Interviewer: The target is a DUF59 domain-containing protein from Sphingomonadales.

Target sequence: MGGAEAAANPIAGQISAPAKNATVSDELARITKAVAALCPDDAEIGFEYDGKLRINIDLRKLEDLVKVEILLPGMCGGIFSDAQRGMVENRPFLHRLTALVDR

Starting binder: MSKKKKEIIDLDDVTIEIIIDEEKGITIRFTPKSNPKLKLIFKNKKVDPETLKTILELGLSIIKNL

The predicted pose of the binder on its target:
Amino acid sequence: MGGAEAAANPIAGQISAPAKNATVSDELARITKAVAALCPDDAEIGFEYDGKLRINIDLRKLEDLVKVEILLPGMCGGIFSDAQRGMVENRPFLHRLTALVDR
Amino acid sequence: MSKKKKEIIDLDDVTIEIIIDEEKGITIRFTPKSNPKLKLIFKNKKVDPETLKTILELGLSIIKNL
């Protein structure tokens, strides 16, 4: 058991606790669905965790990235911050938007 | 150069791609068959069975709610 209660950040603790996984999965599903609705059919949505949770949205057209970049701060009750453009390793045709996910 | 291992698991409602890279860690991609435009991707630096199991459980649960 080992005091896996390092859940000061609720999302950061999900990986180690099954009951928290159920709550996180509902939250991430809603987030994913909302973001996907803004995106064209060939977009890729991912999550990356390394102490902080980030969403990665990979888009084939810059105009789609700009649209998502403008709309993201107002989505899902304002949980997204620090939106930045990035590169996708070995796929230079993709435009990446990454943001912190608070929750 | 690091070696990659790729596994594909094809279930009734989802395709799961698991990529294990010695340098980059683990990448798991879920593609729901009901909405294939959506690609749900998880990355983590640590490559261990507990992390893999947790990500698989989380991703499958999310897919069921989409």
């Amino acid at each position: 058991m080992g005091g896996a209660e390092a859940a000061a950040n609720p999302i950061a603790g999900q990986i180690s606790a099954p009951a928290k996984n159920a709550t996180v999965s509902d939250e991430l599903a809603r987030i994913t669905k909302a973001v996907a609705a803004l995106c064209p059919d060939d977009a890729e949505i991912g999550f990356e965790y390394d102490g902080k949770l980030r969403i990665n949205i990979d888009l084939r057209k810059l105009e789609d990235l700009v649209k998502v970049e403008i709309l993201l701060p107002g989505m899902c009750g304002g949980i997204f911050s620090d939106a930045q453009r990035g590169m996708v390793e070995n796929r230079p045709f993709l435009h990446r938007l990454t943001a912190l996910v608070d929750r | 150069m690091s070696k990659k291992k790729k596994e594909i698991i094809d279930l009734d409602d989802v395709t799961i791609e698991i990529i294990i890279d010695e340098e980059k860690g683990i990448t798991i991609r879920f593609t729901p068959k009901s909405n294939p435009k959506l690609k749900l991707i998880f990355k983590n630096k640590k490559v261990d069975p507990e992390t893999l199991k947790t990500i698989l459980e989380l991703g499958l649960s999310i897919i069921k709610n989409l």

Designer: All the structures and binding effects here are computed predictions, not measurements.

Interviewer: Would a binder with N35R, K39A and D48T outcompete the starting design?

Designer: Yes, it is predicted to win by a wide margin, so we keep it. The pose shifts. Like the lysine, A39 lies against target E44 and hydrogen-bonds to the backbone of target I45, but it adds a backbone bond to target A43. A small side chain may let the strands pair more closely. R35 grazes target D41 and T48 makes no lasting contact, though the credit can't be divided.

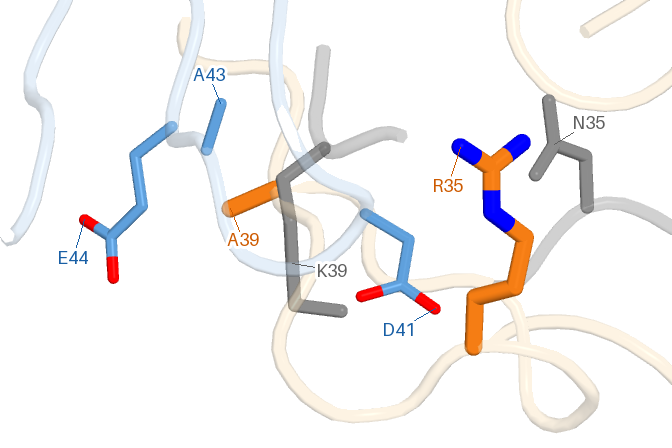
K39A and N35R near target D41, A43 and E44, with old side chains gray, new ones orange and target residues blue. Throughout, dashed lines are the polar contacts of just the one model drawn; the text goes by what most predictions agree on, which may be fewer bonds.

Interviewer: Is adding S34G, P36V and K43P predicted to strengthen binding?

Designer: Yes, binding appears stronger, and this becomes the best design so far. Proline has no backbone NH, and P43 gives up the lysine's backbone bonds to target F47 and Y49, resting against target E48 and D50. V36 gains contact with target A36, D41 and A43, while G34 brushes that D41. The pose moves again, with binder K37 now pairing with the target's backbone.

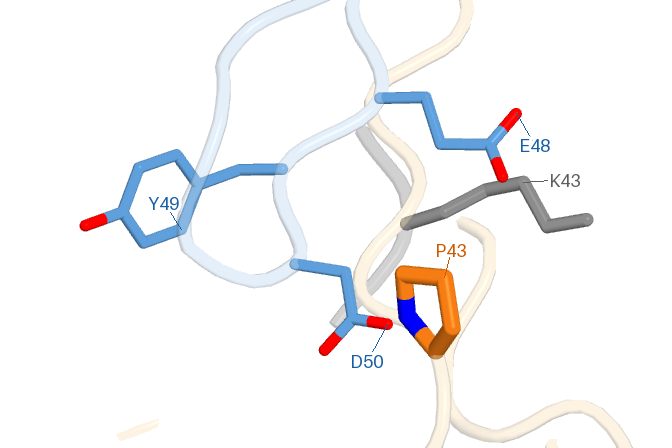
K43P near target E48, Y49 and D50, with the old binder laid onto the new pose.

Interviewer: Judge L40T, L58I and S61T: does binding drop?

Designer: Yes, it drops sharply in the prediction, and no reliable pose emerges. L40 normally sits against target F47, while L58 touches target S25 and S61 hydrogen-bonds to it. Threonine at 40 may be too short and polar for an aromatic neighbor, but the helix mutations could also contribute.

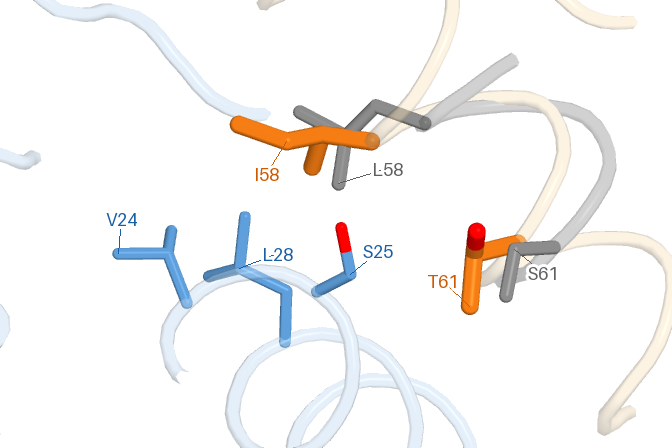
L58I and S61T near target V24, S25 and L28.

Interviewer: Would L40V, I41E and K53L outcompete the best design so far?

Designer: No, this mutant is expected to lose badly, and its placement is uncertain. Valine shortens the side chain facing target F47, and glutamate puts a negative charge where I41 meets target E48. Either could unsettle the strand. K53 has no steady contact to lose.

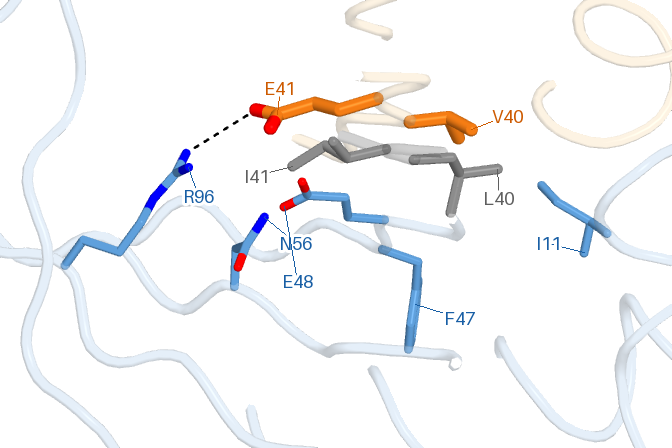
I41E and L40V near target F47, E48, N56 and R96.

Interviewer: Are R29E, L40K and T48V predicted to improve binding?

Designer: No, it appears far weaker, with no convincing pose. R29 sits near the like-charged target R91 but forms a salt bridge with target E44, which glutamate would presumably repel. Lysine brings charge to the hydrophobic contact with target F47. T48 is off the interface.

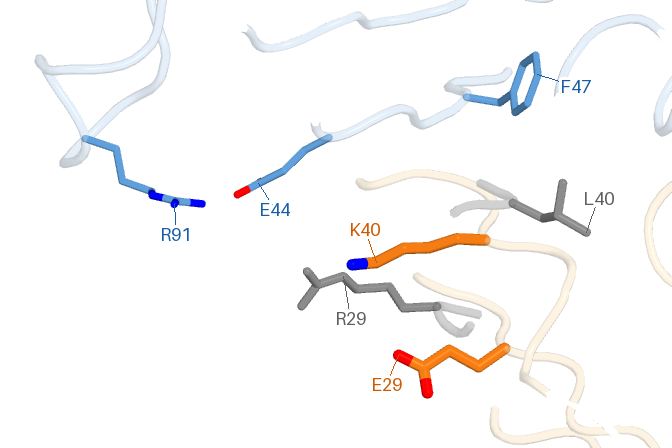
L40K and R29E near target E44, F47 and R91.

Interviewer: Does binding drop with R35Y, L38F and L40M?

Designer: Yes, the predicted drop is steep. F38 keeps target F47 and reaches target T32, but M40 only skims F47, and Y35 makes just glancing contacts. Binder V36 also loses target A36. Hydrophobic character alone seems insufficient here; shape probably matters too.

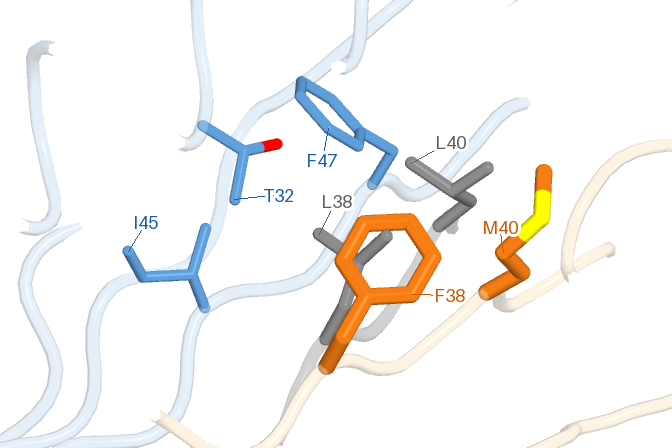
L38F and L40M near target T32, I45 and F47.

Interviewer: Would T15R, T31I and N65K beat the best design so far?

Designer: Yes, the prediction favors them, and they carry forward. N65 only touches target A29. The longer, positive K65 retains that, forms a salt bridge with target D26 and adds hydrogen bonds, including to target S25 and the backbone of target A22. It is the likeliest cause, since positions 15 and 31 stay out of contact, but it isn't tested alone.

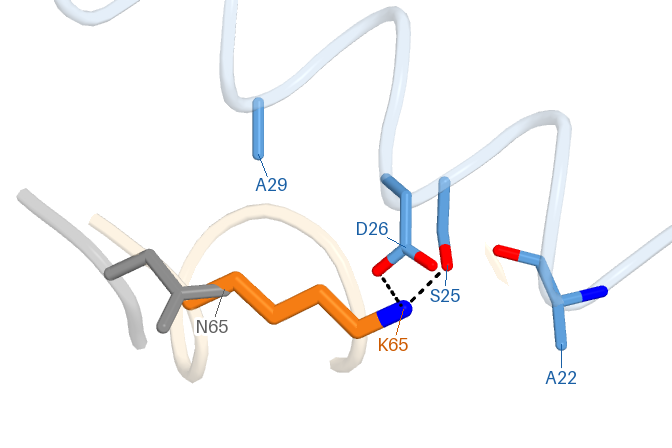
N65K near target A22, S25, D26 and A29.

Interviewer: Is a mutant with A39R, L40I and K46D predicted to bind more strongly?

Designer: No, it appears to bind much more weakly. R39 gains salt bridges with target E44 and D58, but approaches positive target R96. I40 hardly reaches target F47, and binder I41 and F42 lose their hold on target Y49. The new bridges apparently can't offset a loosened strand. Position 46 makes no steady contact.

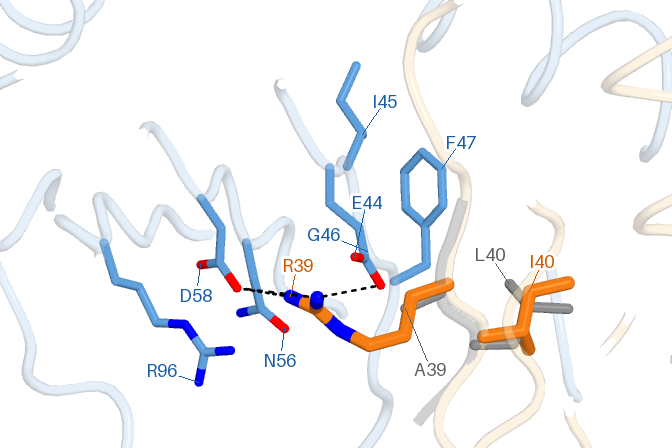
A39R and L40I near target E44, F47, D58 and R96.

Interviewer: Judge L11R, D12E and T27N: does binding drop?

Designer: No, predicted binding holds steady, and we don't adopt them. None of these positions engages the target before or after. Binder A39 loses its contact with target E44 at no apparent cost.

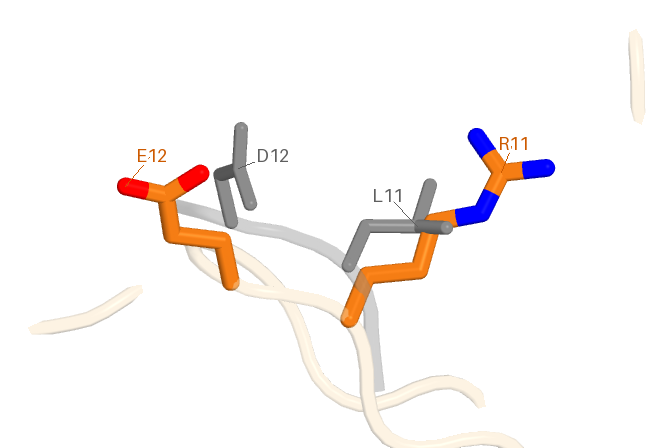
L11R and D12E, with no target residue close enough to draw.

Interviewer: Would L40A, L58I and L66R outcompete the best design so far?

Designer: No, they are predicted to fall far behind, without a dependable pose. Alanine removes most of the side chain that meets target F47. I58 changes the shape beside target S25, and arginine replaces a leucine nestled against target A29 and T32. Both strand and helix may suffer.

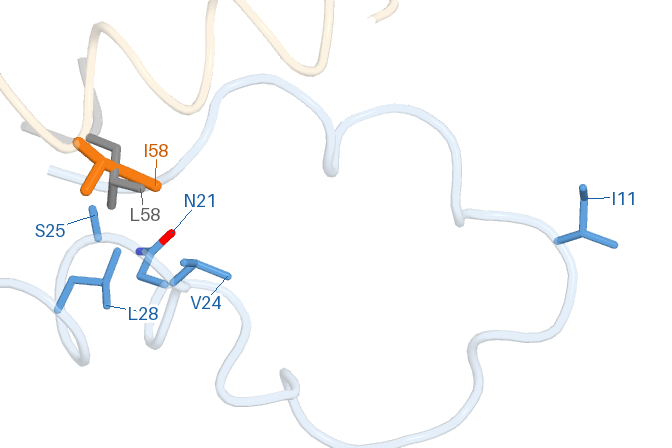
L58I near target V24, S25 and L28.

Interviewer: Are K37V, L40S and K45I predicted to tighten binding?

Designer: No, it appears far weaker, and the binder has no clear placement. K37 pairs with target A43 and I45 through its backbone, which valine could also do, though it lacks the charge to complement target E44. K45 has no lasting contact. I suspect the small, polar S40 most, as a poor partner for target F47.

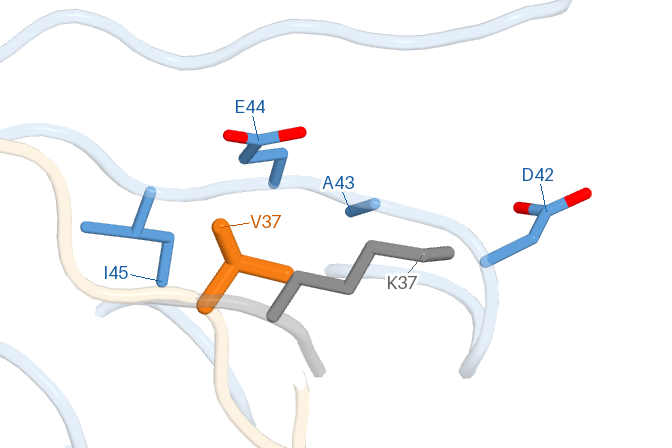
K37V near target A43, E44 and I45, with the mutant laid onto the earlier design's pose.

Interviewer: With K24M, I41K and I55A, does binding drop?

Designer: Yes, modelled binding falls heavily. M24 forfeits the salt bridge to target E89. K41 preserves the backbone bonds to target F47 and Y49 but brings positive charge near target R96. Position 55 doesn't touch the target, though alanine might weaken the binder's own core.

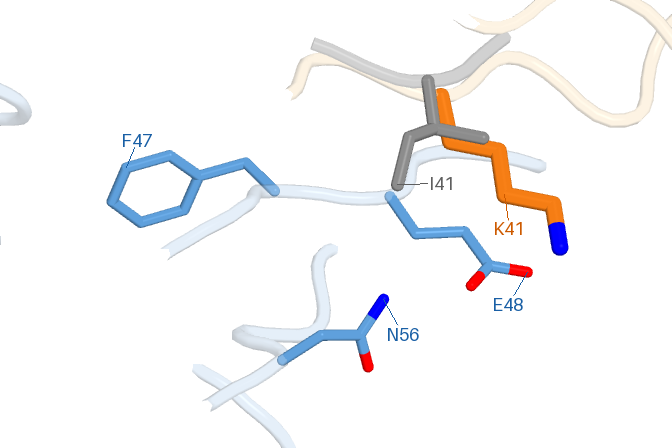
I41K near target F47, E48 and N56.

Interviewer: Would R35K, L40F and F42Y outcompete the best design so far?

Designer: No, a heavy loss is predicted. F40 touches target L28 as well as F47, yet Y42 loses target I11 and only grazes target Y49. Binder L66 also comes off target A29. The extra bulk or the hydroxyl may disturb the fit. K35 brushes target D41 just as arginine does.

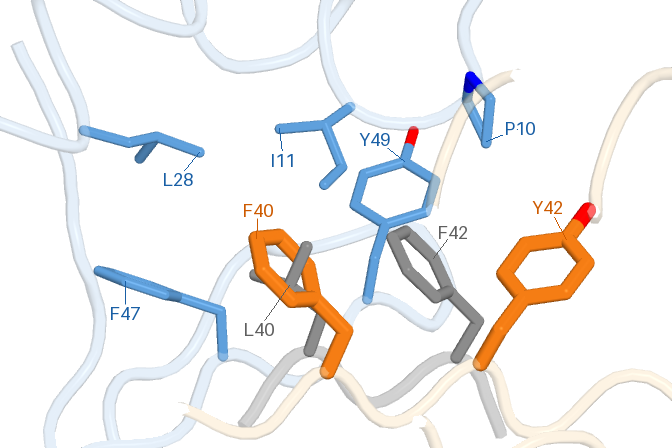
L40F and F42Y near target I11, L28, F47 and Y49.

Interviewer: Is the K6R, V36P and K45A mutant predicted to bind more strongly?

Designer: No, it appears comparable, so the best design so far stands. Proline, back at 36, keeps valine's contacts with target A36 and A43 and adds target D41. Valine itself therefore seems unnecessary for the earlier gain. Positions 6 and 45 remain out of contact.

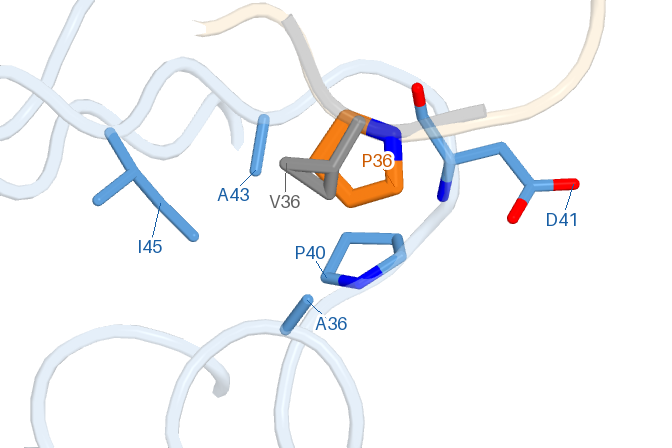
V36P near target A36, D41 and A43.

Interviewer: Judge V36M, L38W and T51I: does binding drop?

Designer: Yes, it is predicted to drop. M36 and W38 both reach target I45, and W38 hydrogen-bonds to target T32, while I51 makes no contact. But binder L40 loses target F47, and binder K37 loses its backbone bond to target A43. The larger side chains may prop the strand away.

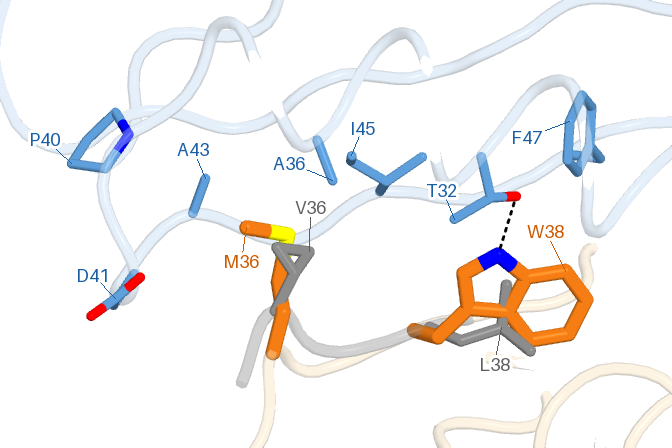
V36M and L38W near target T32, A36, I45 and F47.

Interviewer: Would A39I, K45L and L66R beat the best design so far?

Designer: No, they are expected to lose by a lot. I39 keeps alanine's contacts, and L45 has none. R66 trades target A29 for the positively charged target K33, and binder K65 loses its hydrogen bond to that lysine. The helix end may be responsible, though bulk at 39 can't be excluded.

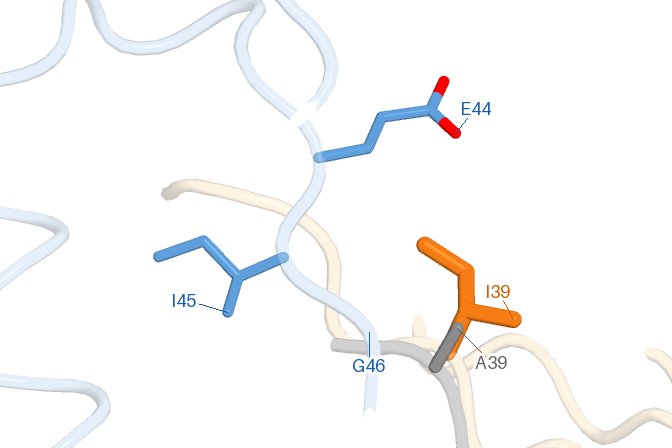
A39I near target E44, I45 and G46.

Interviewer: Are M1S, I8T and K45A predicted to strengthen binding?

Designer: Yes, binding appears stronger, making this the best design so far. None of these positions touches the target steadily, before or after, although binder I41 gains contact with target G46. The contacts don't really explain the gain, and K45A also appears in an earlier mutant that changes little.

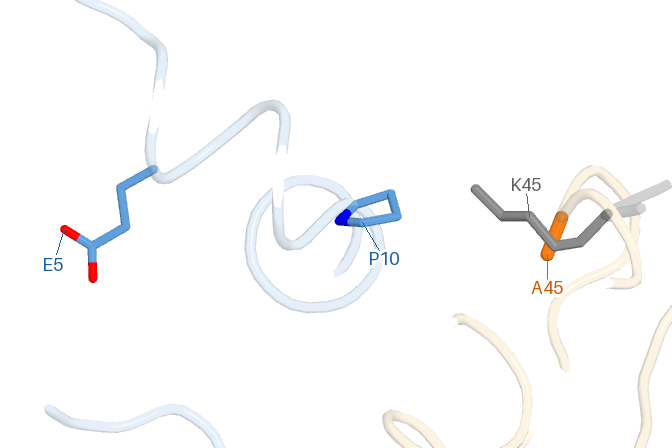
K45A near target E5 and P10.

Interviewer: Does binding drop with A39P, P43N and K65R?

Designer: Yes, it collapses in the prediction, leaving no trustworthy pose. A39 bonds to the backbones of target I45 and F47, and proline lacks the NH that such pairing needs. That is my main suspect, though N43 replaces the ring against target E48 and D50, and R65 alters the partner of target D26.

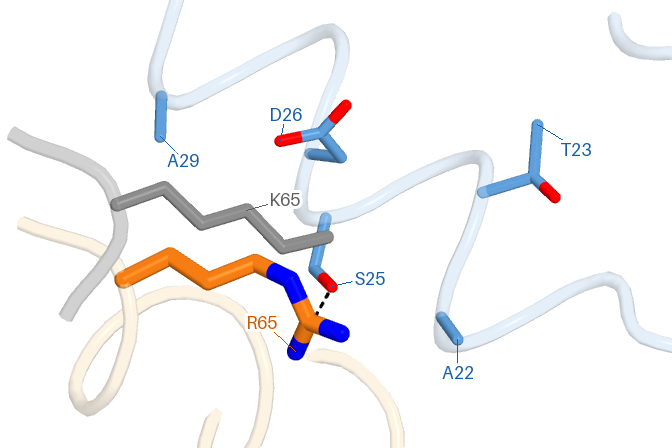
K65R near target A22, S25, D26 and A29.

Interviewer: Which design comes out best overall?

Designer: The one completed by M1S, I8T and K45A. It also carries N35R, K39A, D48T, S34G, P36V, K43P, T15R, T31I and N65K. It has a confidently modelled interface and is predicted to bind far better than the start.

Final binder: SSKKKKETIDLDDVRIEIIIDEEKGITIRFIPKGRVKLALIFPNAKVTPETLKTILELGLSIIKKL

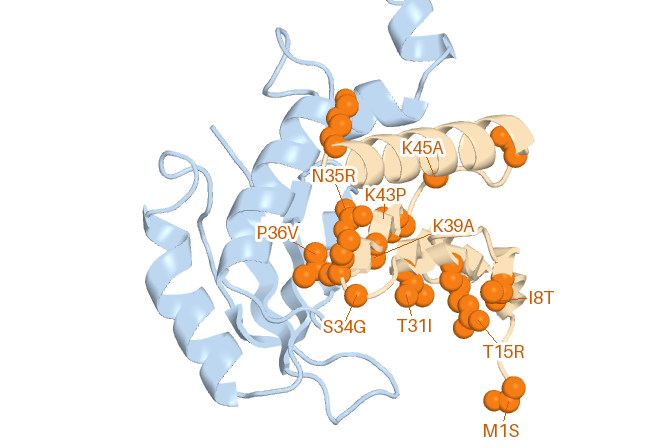
The whole final complex, with the target pale blue, the binder pale orange and side chains that differ from the start as orange spheres.

Interviewer: What does this target want from a binder?

Designer: The predictions favor a strand whose backbone pairs with target A43 through Y49, using binder K37, A39 and I41. They favor a small residue at 39, leucines at 38 and 40 against target F47, and phenylalanine at 42 against target I11, I15 and Y49. At the ends, valine or proline suits 36, and proline suits 43.

On the target's helix, around S25 to K33, they favor hydrophobic binder residues at 58, 62 and 66, with S61 hydrogen-bonding to target S25. Positive binder residues K65, R29 and K24 complement target D26, E44 and E89, respectively.

Above all, avoid replacing L40: every mutant that does so fares far worse in the predictions, although each carries other mutations too. With the same caveat, avoid proline or bulk at 39, aromatics at 38, charge at 41 and arginine at 66. Extra contacts don't seem to help when they disturb the paired strand.